# Editing a nanobody against a carboxypeptidase regulatory-like domain protein

The starting design was a 122-residue nanobody (VHH), modelled against the strands and adjoining loops of a carboxypeptidase regulatory-like domain-containing protein from Hydrogenophaga. All structures and binding effects here were computed and would need confirming by experiment.

Target sequence: MPPFLSRPAARWAPVLLTGALAWPGLSSAHSLLLVCQPAADNMVQCKGEFSDGSDAAGMAVSVKAYDERVLAKGTLGGDSTWRFHPPEGEYFVRLEDGGEHSVEVDHTDVKP

Starting nanobody: QVQLVESGGGLVQPGGSLRLSCAASGFTFSSYRMTWVRQAPGKGPEWIADIYNDGKYFRDDSTKGRFTISRDNAKNTLYLQMTSLKPEDTALYYCTADHDGVSPDDEYGQYRGPGTQVTVSS

Predicted starting complex, target first:
């Protein structure tokens, strides 16, 4: 039974920093962002925005079951927010611009 | 049973003014955030302004200062006052209503009217 060193100390995490730094400045900066948090009266409030800081007022937003049934829908208001009473069970919130941009937040990611 | 009916559109010269109305029935108007949206031919819908049930409102920057949203909860009516109209304001204008705090048991989380045409032309 030959004793081999099966676990080299691969502490090269600093090497990966160079690749990550080259990425953030590219054309995908116009991405949708969505954050959902618990709100008063047993509601969830979501806020959307584009990664370049432009607002997402008027964009379509929905709550969907995992089988893709739409449980609730609306649009982000002028403050870029939308509120709903969460369903029991599993769901996700989807924000989309009607084109190629969309973002989803799973119900397990609805955090203070 | 739910109705939103827009009125007040028409043909107007550049620099003119119009006041649009959206009459609501069949739901508790004072519980809904109201929105004006416009859509020009061949373009996607464009959010203009909204107003919450407490009167707080927001407007798109491109029409800020020319368009003013208001509501009268006693008359179940939403308004859009438009001034200094330009040819690029030509569109179908419609209102939407979104319930504040949509419930999963509410199959009608948003309502939309058929719209009123605004045409700004010489």
């Amino acid at each position: 039974m030959p004793p081999f060193l099966s676990r080299p100390a691969a502490r090269w995490a600093p090497v990966l920093l160079t690749g990550a730094l080259a990425w953030p400045g590219l054309s995908s900066a116009h991405s949708l962002l969505l954050v959902c948090q618990p709100a008063a009266d047993n509601m969830v409030q979501c806020k959307g925005e584009f990664s370049d800081g432009s607002d997402a007022a008027g964009m379509a937003v929905s709550v969907k079951a995992y089988d893709e049934r739409v449980l609730a829908k609306g649009t982000l208001g002028g403050d870029s927010t939308w509120r709903f009473h969460p369903p029991e069970g599993e769901y996700f919130v989807r924000l989309e611009d009607g084109g190629e941009h969309s973002v989803e937040v799973d119900h397990t990611d609805v955090k203070p | 049973q739910v109705q939103l009916v827009e009125s007040g559109g028409g043909l107007v010269q550049p620099g003119g003014s119009l006041r649009l109305s959206c009459a609501a029935s069949g739901f508790t108007f004072s519980s809904y955030r109201m929105t004006w949206v416009r859509q020009a031919p061949g373009k996607g819908p464009e959010w203009i302004a909204d107003i919450y049930n407490d009167g707080k409102y927001f407007r798109d920057d491109s029409t800020k200062g020319r368009f003013t949203i208001s509501r009268d909860n006693a008359k179940n009516t939403l308004y859009l006052q438009m001034t200094s109209l330009k040819p690029e304001d030509t569109a179908l204008y419609y209102c939407t209503a979104d319930h504040d705090g949509v419930s999963p048991d509410d199959e009608y989380g948003q309502y939309r009217g058929p719209g009123t045409q605004v045409t700004v032309s010489s």

Residues are numbered sequentially along each chain, not by an antibody scheme.

The binder's CDR2 residues Asp50, Tyr52 and Phe58 met the target's Gly77 to Asp79 stretch, with framework Trp47 against target Ala57, Gly58 and Gly78. Arg33 of CDR1 hydrogen-bonded to target Thr75. In CDR3, Val102 paired its backbone with target Arg83 and His85, Asp100 formed a salt bridge with Arg83, and Pro104 rested on His85 and Pro87.

Each mutant was built on and compared with the current lead, initially this design. All edits were in the binder.

## F58R+G101F+V102M

The binder carrying F58R+G101F+V102M was predicted to fall far short of the current lead. Phe58 had lain against target Gly78 and Asp79, and Val102 against Ala72, Trp82 and Phe84. The mutant could not be placed reliably, so the new charge and the added CDR3 bulk both remained possible causes.

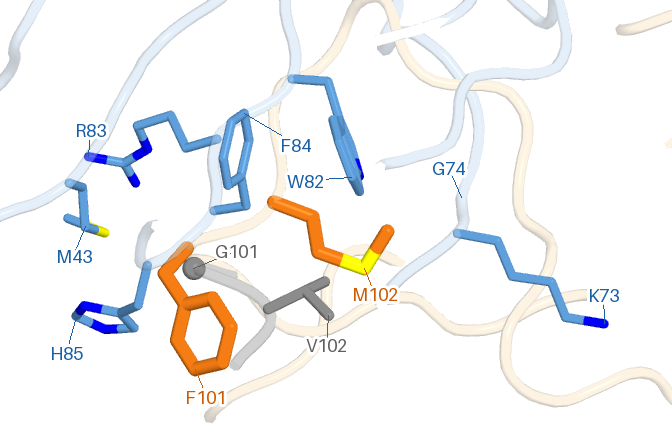
V102M and G101F overlaid on the earlier pose near target Met43, Trp82 and Arg83, with old side chains gray, new ones orange and target residues blue. These views use one predicted model apiece and draw its polar contacts as dashes; the text counts only contacts that most of the models share.

## R33A+D100Y+P104T

Given R33A+D100Y+P104T, predicted binding dropped sharply. No dependable complex emerged. The edits removed the side chains that had bonded to target Thr75, paired with Arg83 and rested on Pro87, and any of these losses could have mattered.

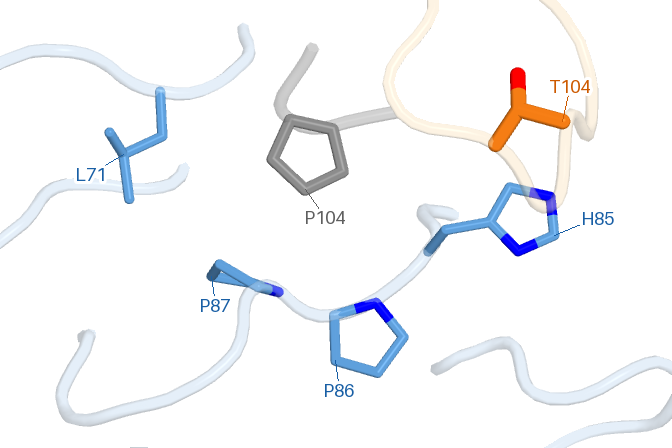
P104T overlaid on the earlier pose near target Leu71, His85, Pro86 and Pro87.

## S103Y+Q110E

S103Y+Q110E was predicted to make the nanobody bind far worse. Ser103 had only grazed target Leu71 and His85, while Gln110 had sat against Gly74. A large ring or a new negative charge may have fitted poorly, but the mutant's placement was too uncertain to tell.

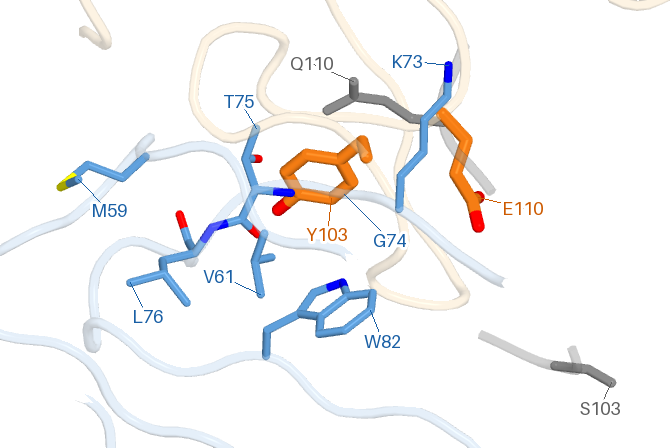
Q110E and S103Y overlaid on the earlier pose, with target Lys73, Gly74, Thr75 and Trp82.

## Y52T+F58Y

Computed binding strength for Y52T+F58Y was far below that of the current lead. The mutant had no convincing position on the target. Tyr52 had hydrogen-bonded to target Asp79, which the shorter threonine probably could not reach, whereas F58Y added only a hydroxyl.

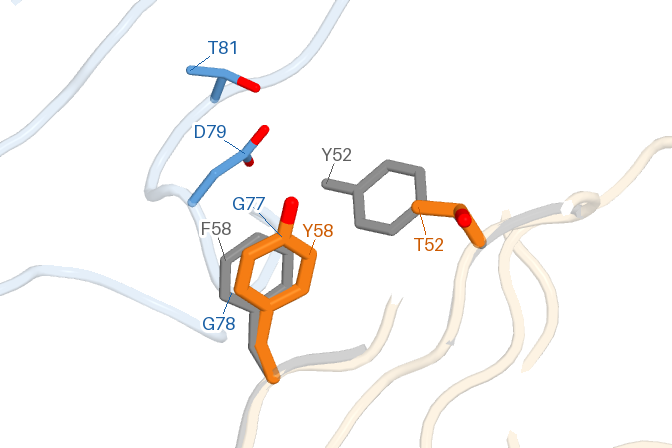
F58Y and Y52T overlaid on the earlier pose beside target Gly77, Gly78, Asp79 and Thr81.

## D50F+D100S

For D50F+D100S, binding was expected to deteriorate greatly. Asp50 had hydrogen-bonded to the backbone of target Gly78, which a phenyl ring cannot do, and serine could not reproduce the charge pairing of Asp100 with target Arg83. No reliable structure was available to separate the two effects.

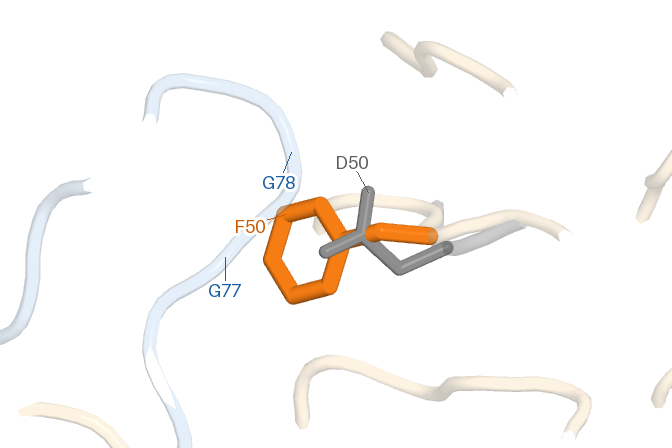
D50F overlaid on the earlier pose next to target Gly77 and Gly78.

## D100E+G101T

The computed verdict on D100E+G101T was a severely impaired binder. Glutamate kept the charge that had paired with target Arg83 but lengthened the side chain. Threonine put a polar branch where Gly101 had skimmed target Met43 and Phe84. The binding mode became uncertain, leaving the cause open.

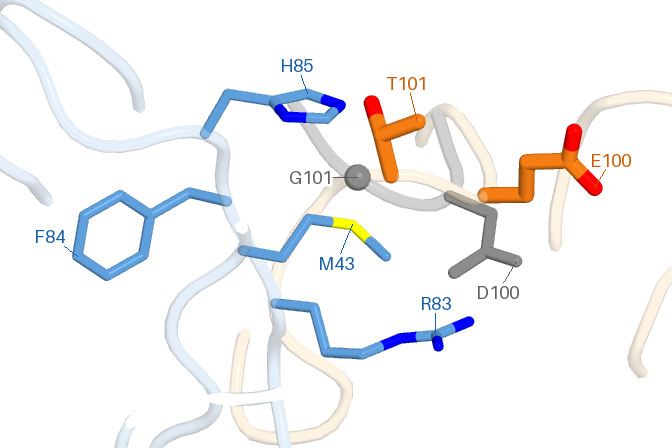
G101T and D100E overlaid on the earlier pose near target Met43, Arg83, Phe84 and His85.

## Y52W+F58K

The binder carrying Y52W+F58K was predicted to underperform the current lead by a wide margin. It gave up both the tyrosine bonded to target Asp79 and the ring covering Gly78, and could not be positioned with confidence. Any attraction between Lys58 and target Asp79 apparently did not compensate.

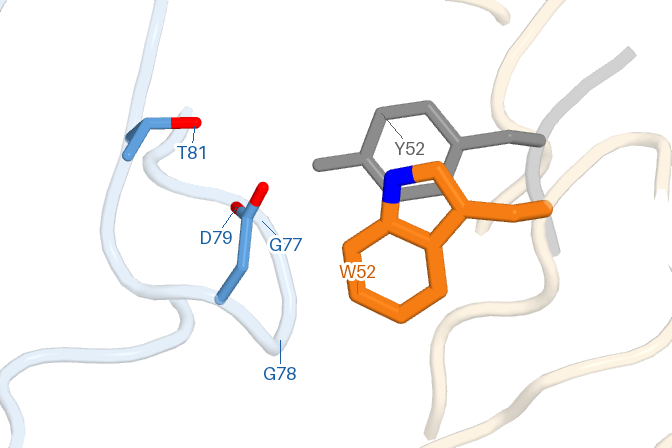
Y52W beside target Gly77, Gly78, Asp79 and Thr81.

## G101V+S103G

Given G101V+S103G, predicted binding rose greatly. The binder shifted, yet Val101 only brushed target Met43 and His85, and Gly103 stayed in faint contact with Leu71, Ala72 and His85. Binder Arg33 lost its bond to the side chain of target Thr75, and Asp50 lost its packing against Gly77.

These contacts did not explain the gain, though moving the flexible glycine along CDR3 may have favored a better loop shape. Both edits were carried forward.

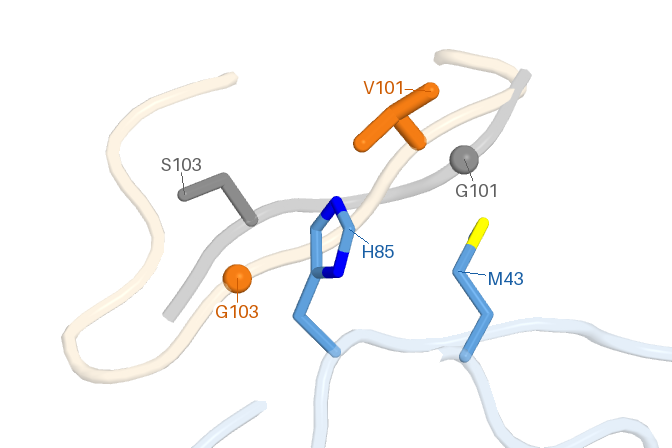
G101V and S103G near target Met43 and His85, with the old binder overlaid on the new pose.

## F58Y+D98E+G103D

F58Y+D98E+G103D was predicted to make the nanobody bind better. Asp98 had hydrogen-bonded to target Thr75. The longer Glu98 kept that bond, reached the Thr75 backbone too and lay against Gly74, a plausible source of the gain. Tyr58 still covered target Gly78 and Asp79, while Asp103 only grazed His85.

Binder Val101 also settled onto target Met43, Arg83 and Phe84, as Val102 withdrew from Ala72 and Phe84. This mutant became the current lead, and its tolerance of Tyr58 suggested that Y52T had driven the earlier loss.

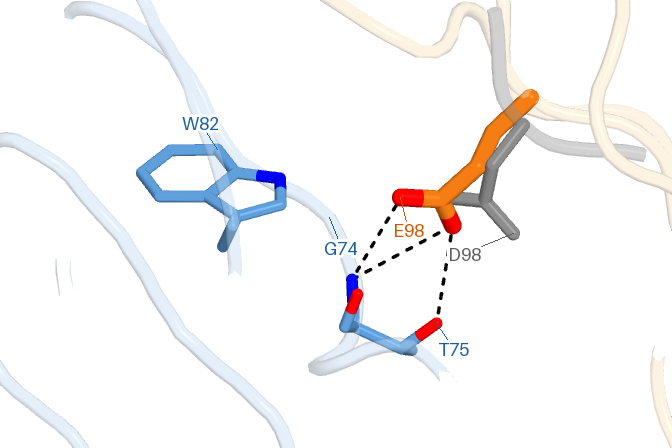
D98E beside target Gly74, Thr75 and Trp82.

## Y52F+V102A+Y108N

Computed binding strength for Y52F+V102A+Y108N seemed about level with the current lead. Phe52 replaced the tyrosine's hydrogen bonds to target Gly78 and Asp79 with packing against Asp79. Ala102 kept the backbone pairing and touched target Trp82 and Phe84, and position 108 had no lasting contact either way. This suggested that the ring at 52 and the backbone at 102 mattered more than the atoms removed. The edits were not kept.

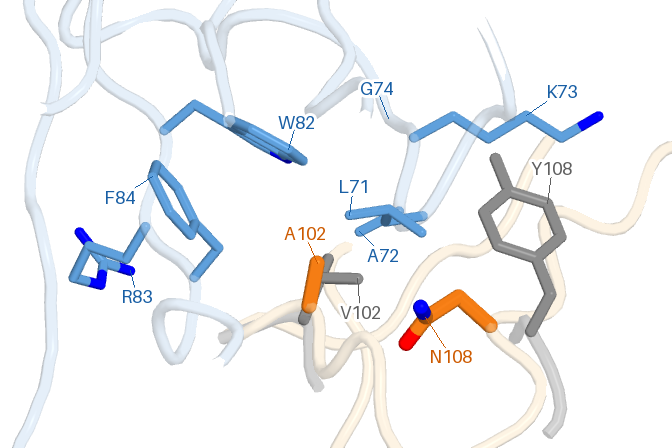
V102A and Y108N with target Leu71 to Gly74 and Trp82 to Phe84.

## Y52R+Y108V

For Y52R+Y108V, binding was expected to deteriorate. Arg52 formed a salt bridge with target Asp79, but the bond to Gly78 disappeared and the binder shifted. Val108, like the tyrosine, made no stable contact. The charge pair was perhaps a poor substitute for the ring at 52.

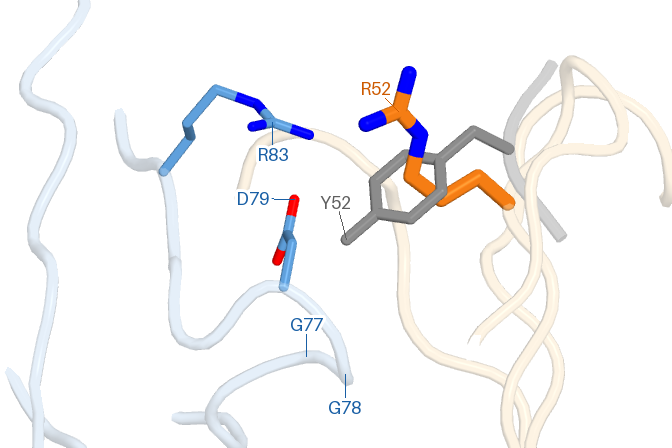
Y52R near target Gly77, Gly78, Asp79 and Arg83.

## N53S+H99P

The computed verdict on N53S+H99P was an improved binder. Neither position held a steady target contact before or after, so the effect was probably indirect, perhaps through proline restraining CDR3. Binder Asp50, Tyr52 and Asp103 gained packing against target Gly77, Asp79 and His85, respectively. Tyr52 lost its bond to target Gly78, and Asp100 its salt bridge with Arg83. Both edits joined the current lead.

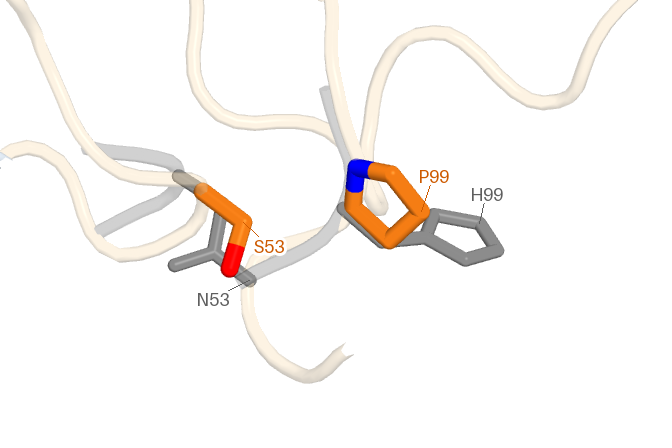
N53S and H99P, with no target residue close enough to be drawn.

## R33S+D100W+V101S

The binder carrying R33S+D100W+V101S was predicted to trail the current lead badly. No trustworthy complex emerged. Small, polar serines probably could not replace Arg33 at the target's Thr75 backbone or Val101 against Met43 and Phe84. Tryptophan also added bulk near target Arg83.

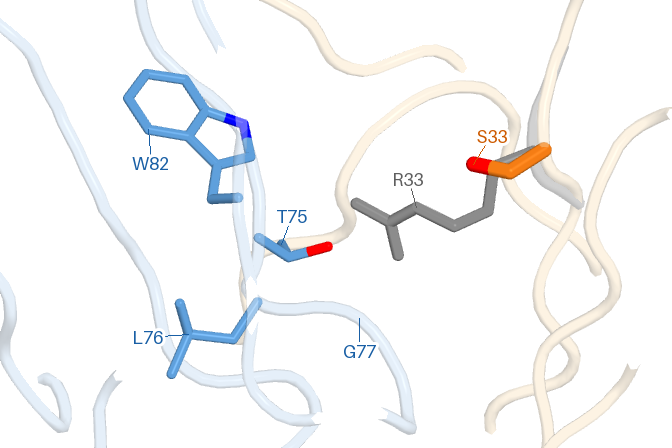
R33S overlaid on the earlier pose near target Thr75, Leu76, Gly77 and Trp82.

## V101F+D103S

Given V101F+D103S, predicted binding dropped. Phe101 retained the valine's contacts with target Met43, Arg83 and His85 but lost Phe84, while Ser103 still met His85. The binder shifted, giving up packing at target Gly77 and Asp79. The ring may have been too large for the valine's site.

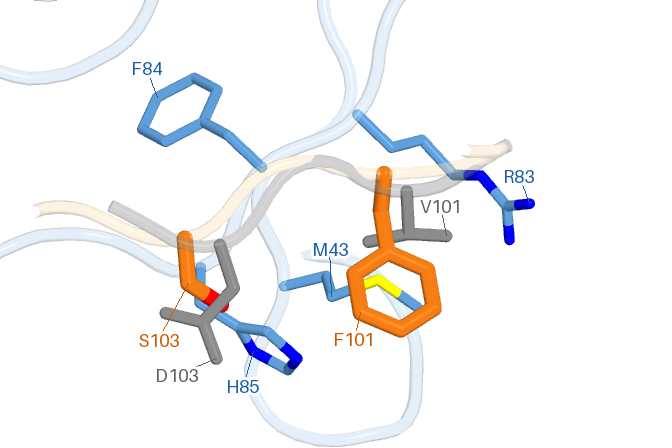
V101F and D103S near target Met43, Arg83, Phe84 and His85, with the old binder overlaid on the new pose.

## Y52N+V102D

Y52N+V102D was predicted to weaken binding greatly. Asn52 scarcely reached target Asp79. Asp102 left target Trp82 and lost the backbone pairing, instead lying against Asp41 and Met43 and hydrogen-bonding to His85. A carboxylate was probably unwelcome in the valine's nonpolar site, and new polar contacts elsewhere in the shifted complex did not offset the losses.

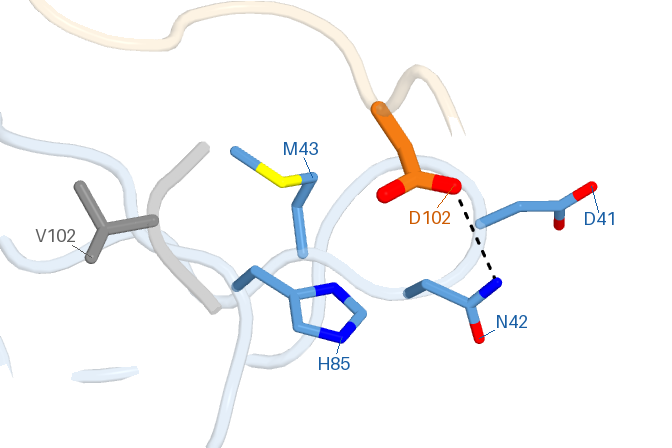
V102D near target Asp41, Asn42, Met43 and His85, with the old binder overlaid on the new pose.

## R33N+E98N+Y108W

Computed binding strength for R33N+E98N+Y108W was far lower than for the current lead. Arg33 and Glu98 had both bonded to target Thr75, and asparagines may have been too short to do so. Tyr108 had only brushed target Ala72 and Lys73. With no reliable placement, the tryptophan's part was unknown.

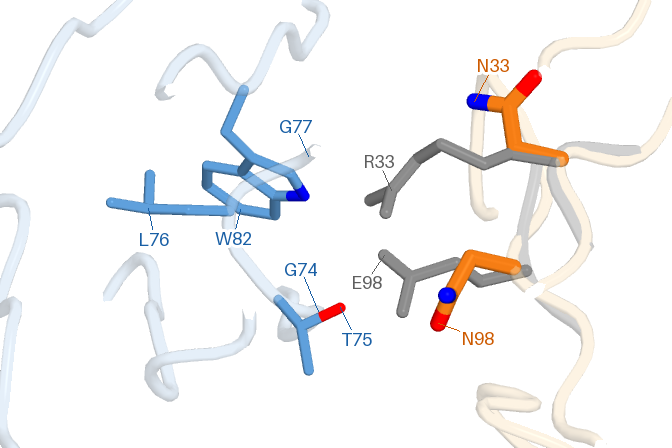
E98N and R33N overlaid on the earlier pose beside target Gly74 to Gly77 and Trp82.

## V102Y+D103T+Q110D

For V102Y+D103T+Q110D, binding was expected to weaken. Tyr102 kept the backbone pairing and spread beyond target Trp82 to Lys73, Gly74 and Phe84. However, Thr103 loosened from target His85, Asp110 lost the glutamine's contact with Lys73, and Pro104 left Ala72. The larger ring may have gained its contacts at its neighbors' expense.

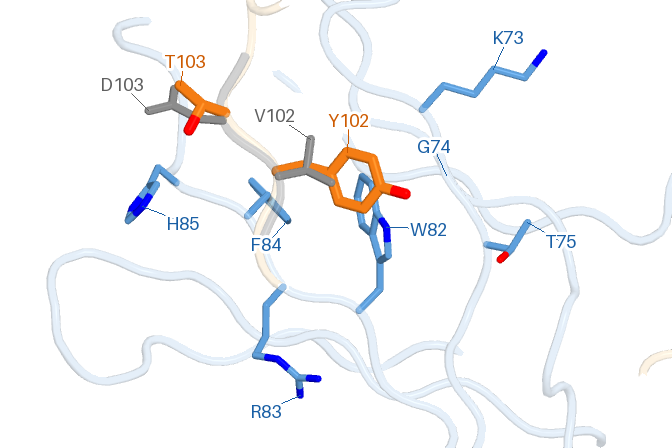
V102Y and D103T with target Lys73 to Thr75 and Trp82 to His85.

## Y52P+P104Y

The computed verdict on Y52P+P104Y was a much poorer binder. Pro52 no longer engaged target Asp79. Pro104 had nestled among target Leu71, Ala72, His85 and Pro87, whereas Tyr104 reached only Pro86 and Pro87. Both CDR2 and CDR3 therefore appeared to lose support.

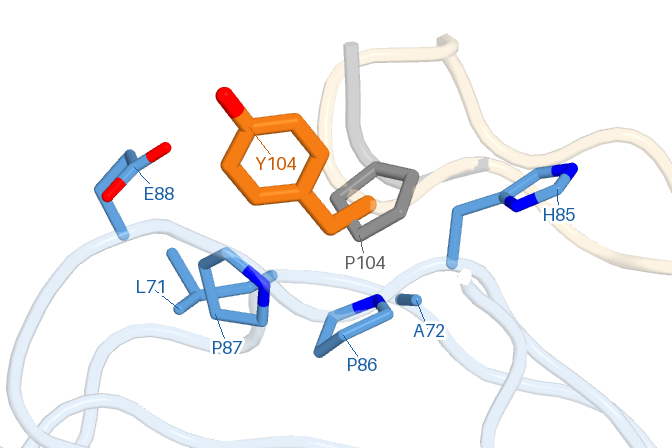
P104Y near target Leu71, Ala72 and His85 to Glu88.

## Y58R+D103G

The binder carrying Y58R+D103G was predicted to fall far behind the current lead. Its position on the target was unresolved. Tyr58 had covered target Gly78 and Asp79, and Asp103 had leaned on His85. Because an earlier lead had tolerated Gly103, losing the ring at 58 was the likelier cause.

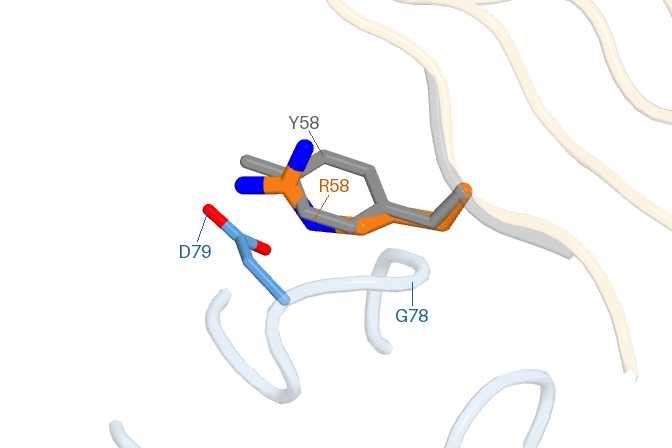
Y58R overlaid on the earlier pose beside target Gly78 and Asp79.

## N53S+F58Y+D98E+H99P+G101V+S103D

The best design overall was the lead reached with N53S+H99P, which differed from the start by these six edits. It had a confidently modelled interface and was predicted to bind far better than the starting nanobody.

Final sequence: QVQLVESGGGLVQPGGSLRLSCAASGFTFSSYRMTWVRQAPGKGPEWIADIYSDGKYYRDDSTKGRFTISRDNAKNTLYLQMTSLKPEDTALYYCTAEPDVVDPDDEYGQYRGPGTQVTVSS

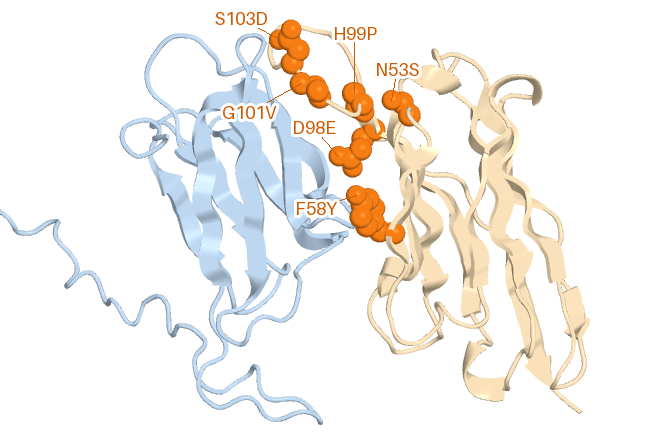
The whole final complex, with the target pale blue, the binder pale orange and side chains that differ from the start as orange spheres.

## What this target wants from a binder

At the target's Gly78 and Asp79 loop, the predictions favored tyrosine or phenylalanine at binder positions 52 and 58, plausibly because flat rings lie well on the backbone exposed around a glycine. Binder Asp50 and the unedited Trp47 completed this patch. At target Thr75, they favored long polar side chains, binder Arg33 and Glu98, that could reach the backbone.

Along target Trp82 to Pro87, they favored compact binder residues: valine at 101, valine or alanine at 102 with its backbone pairing intact, and proline at 104. Position 103 accepted glycine or aspartate, and Ser53 with Pro99 appeared to help indirectly. Every mutant replacing Asp100 fared far worse, although the best design lacked its salt bridge.

The predictions argued against positive charges at binder positions 52 and 58 despite the nearby target Asp79, as well as shorter side chains at 33, an acid at 102 and large aromatics at 100 to 104. Every mutant combined several edits, so these single-position preferences remain inferences.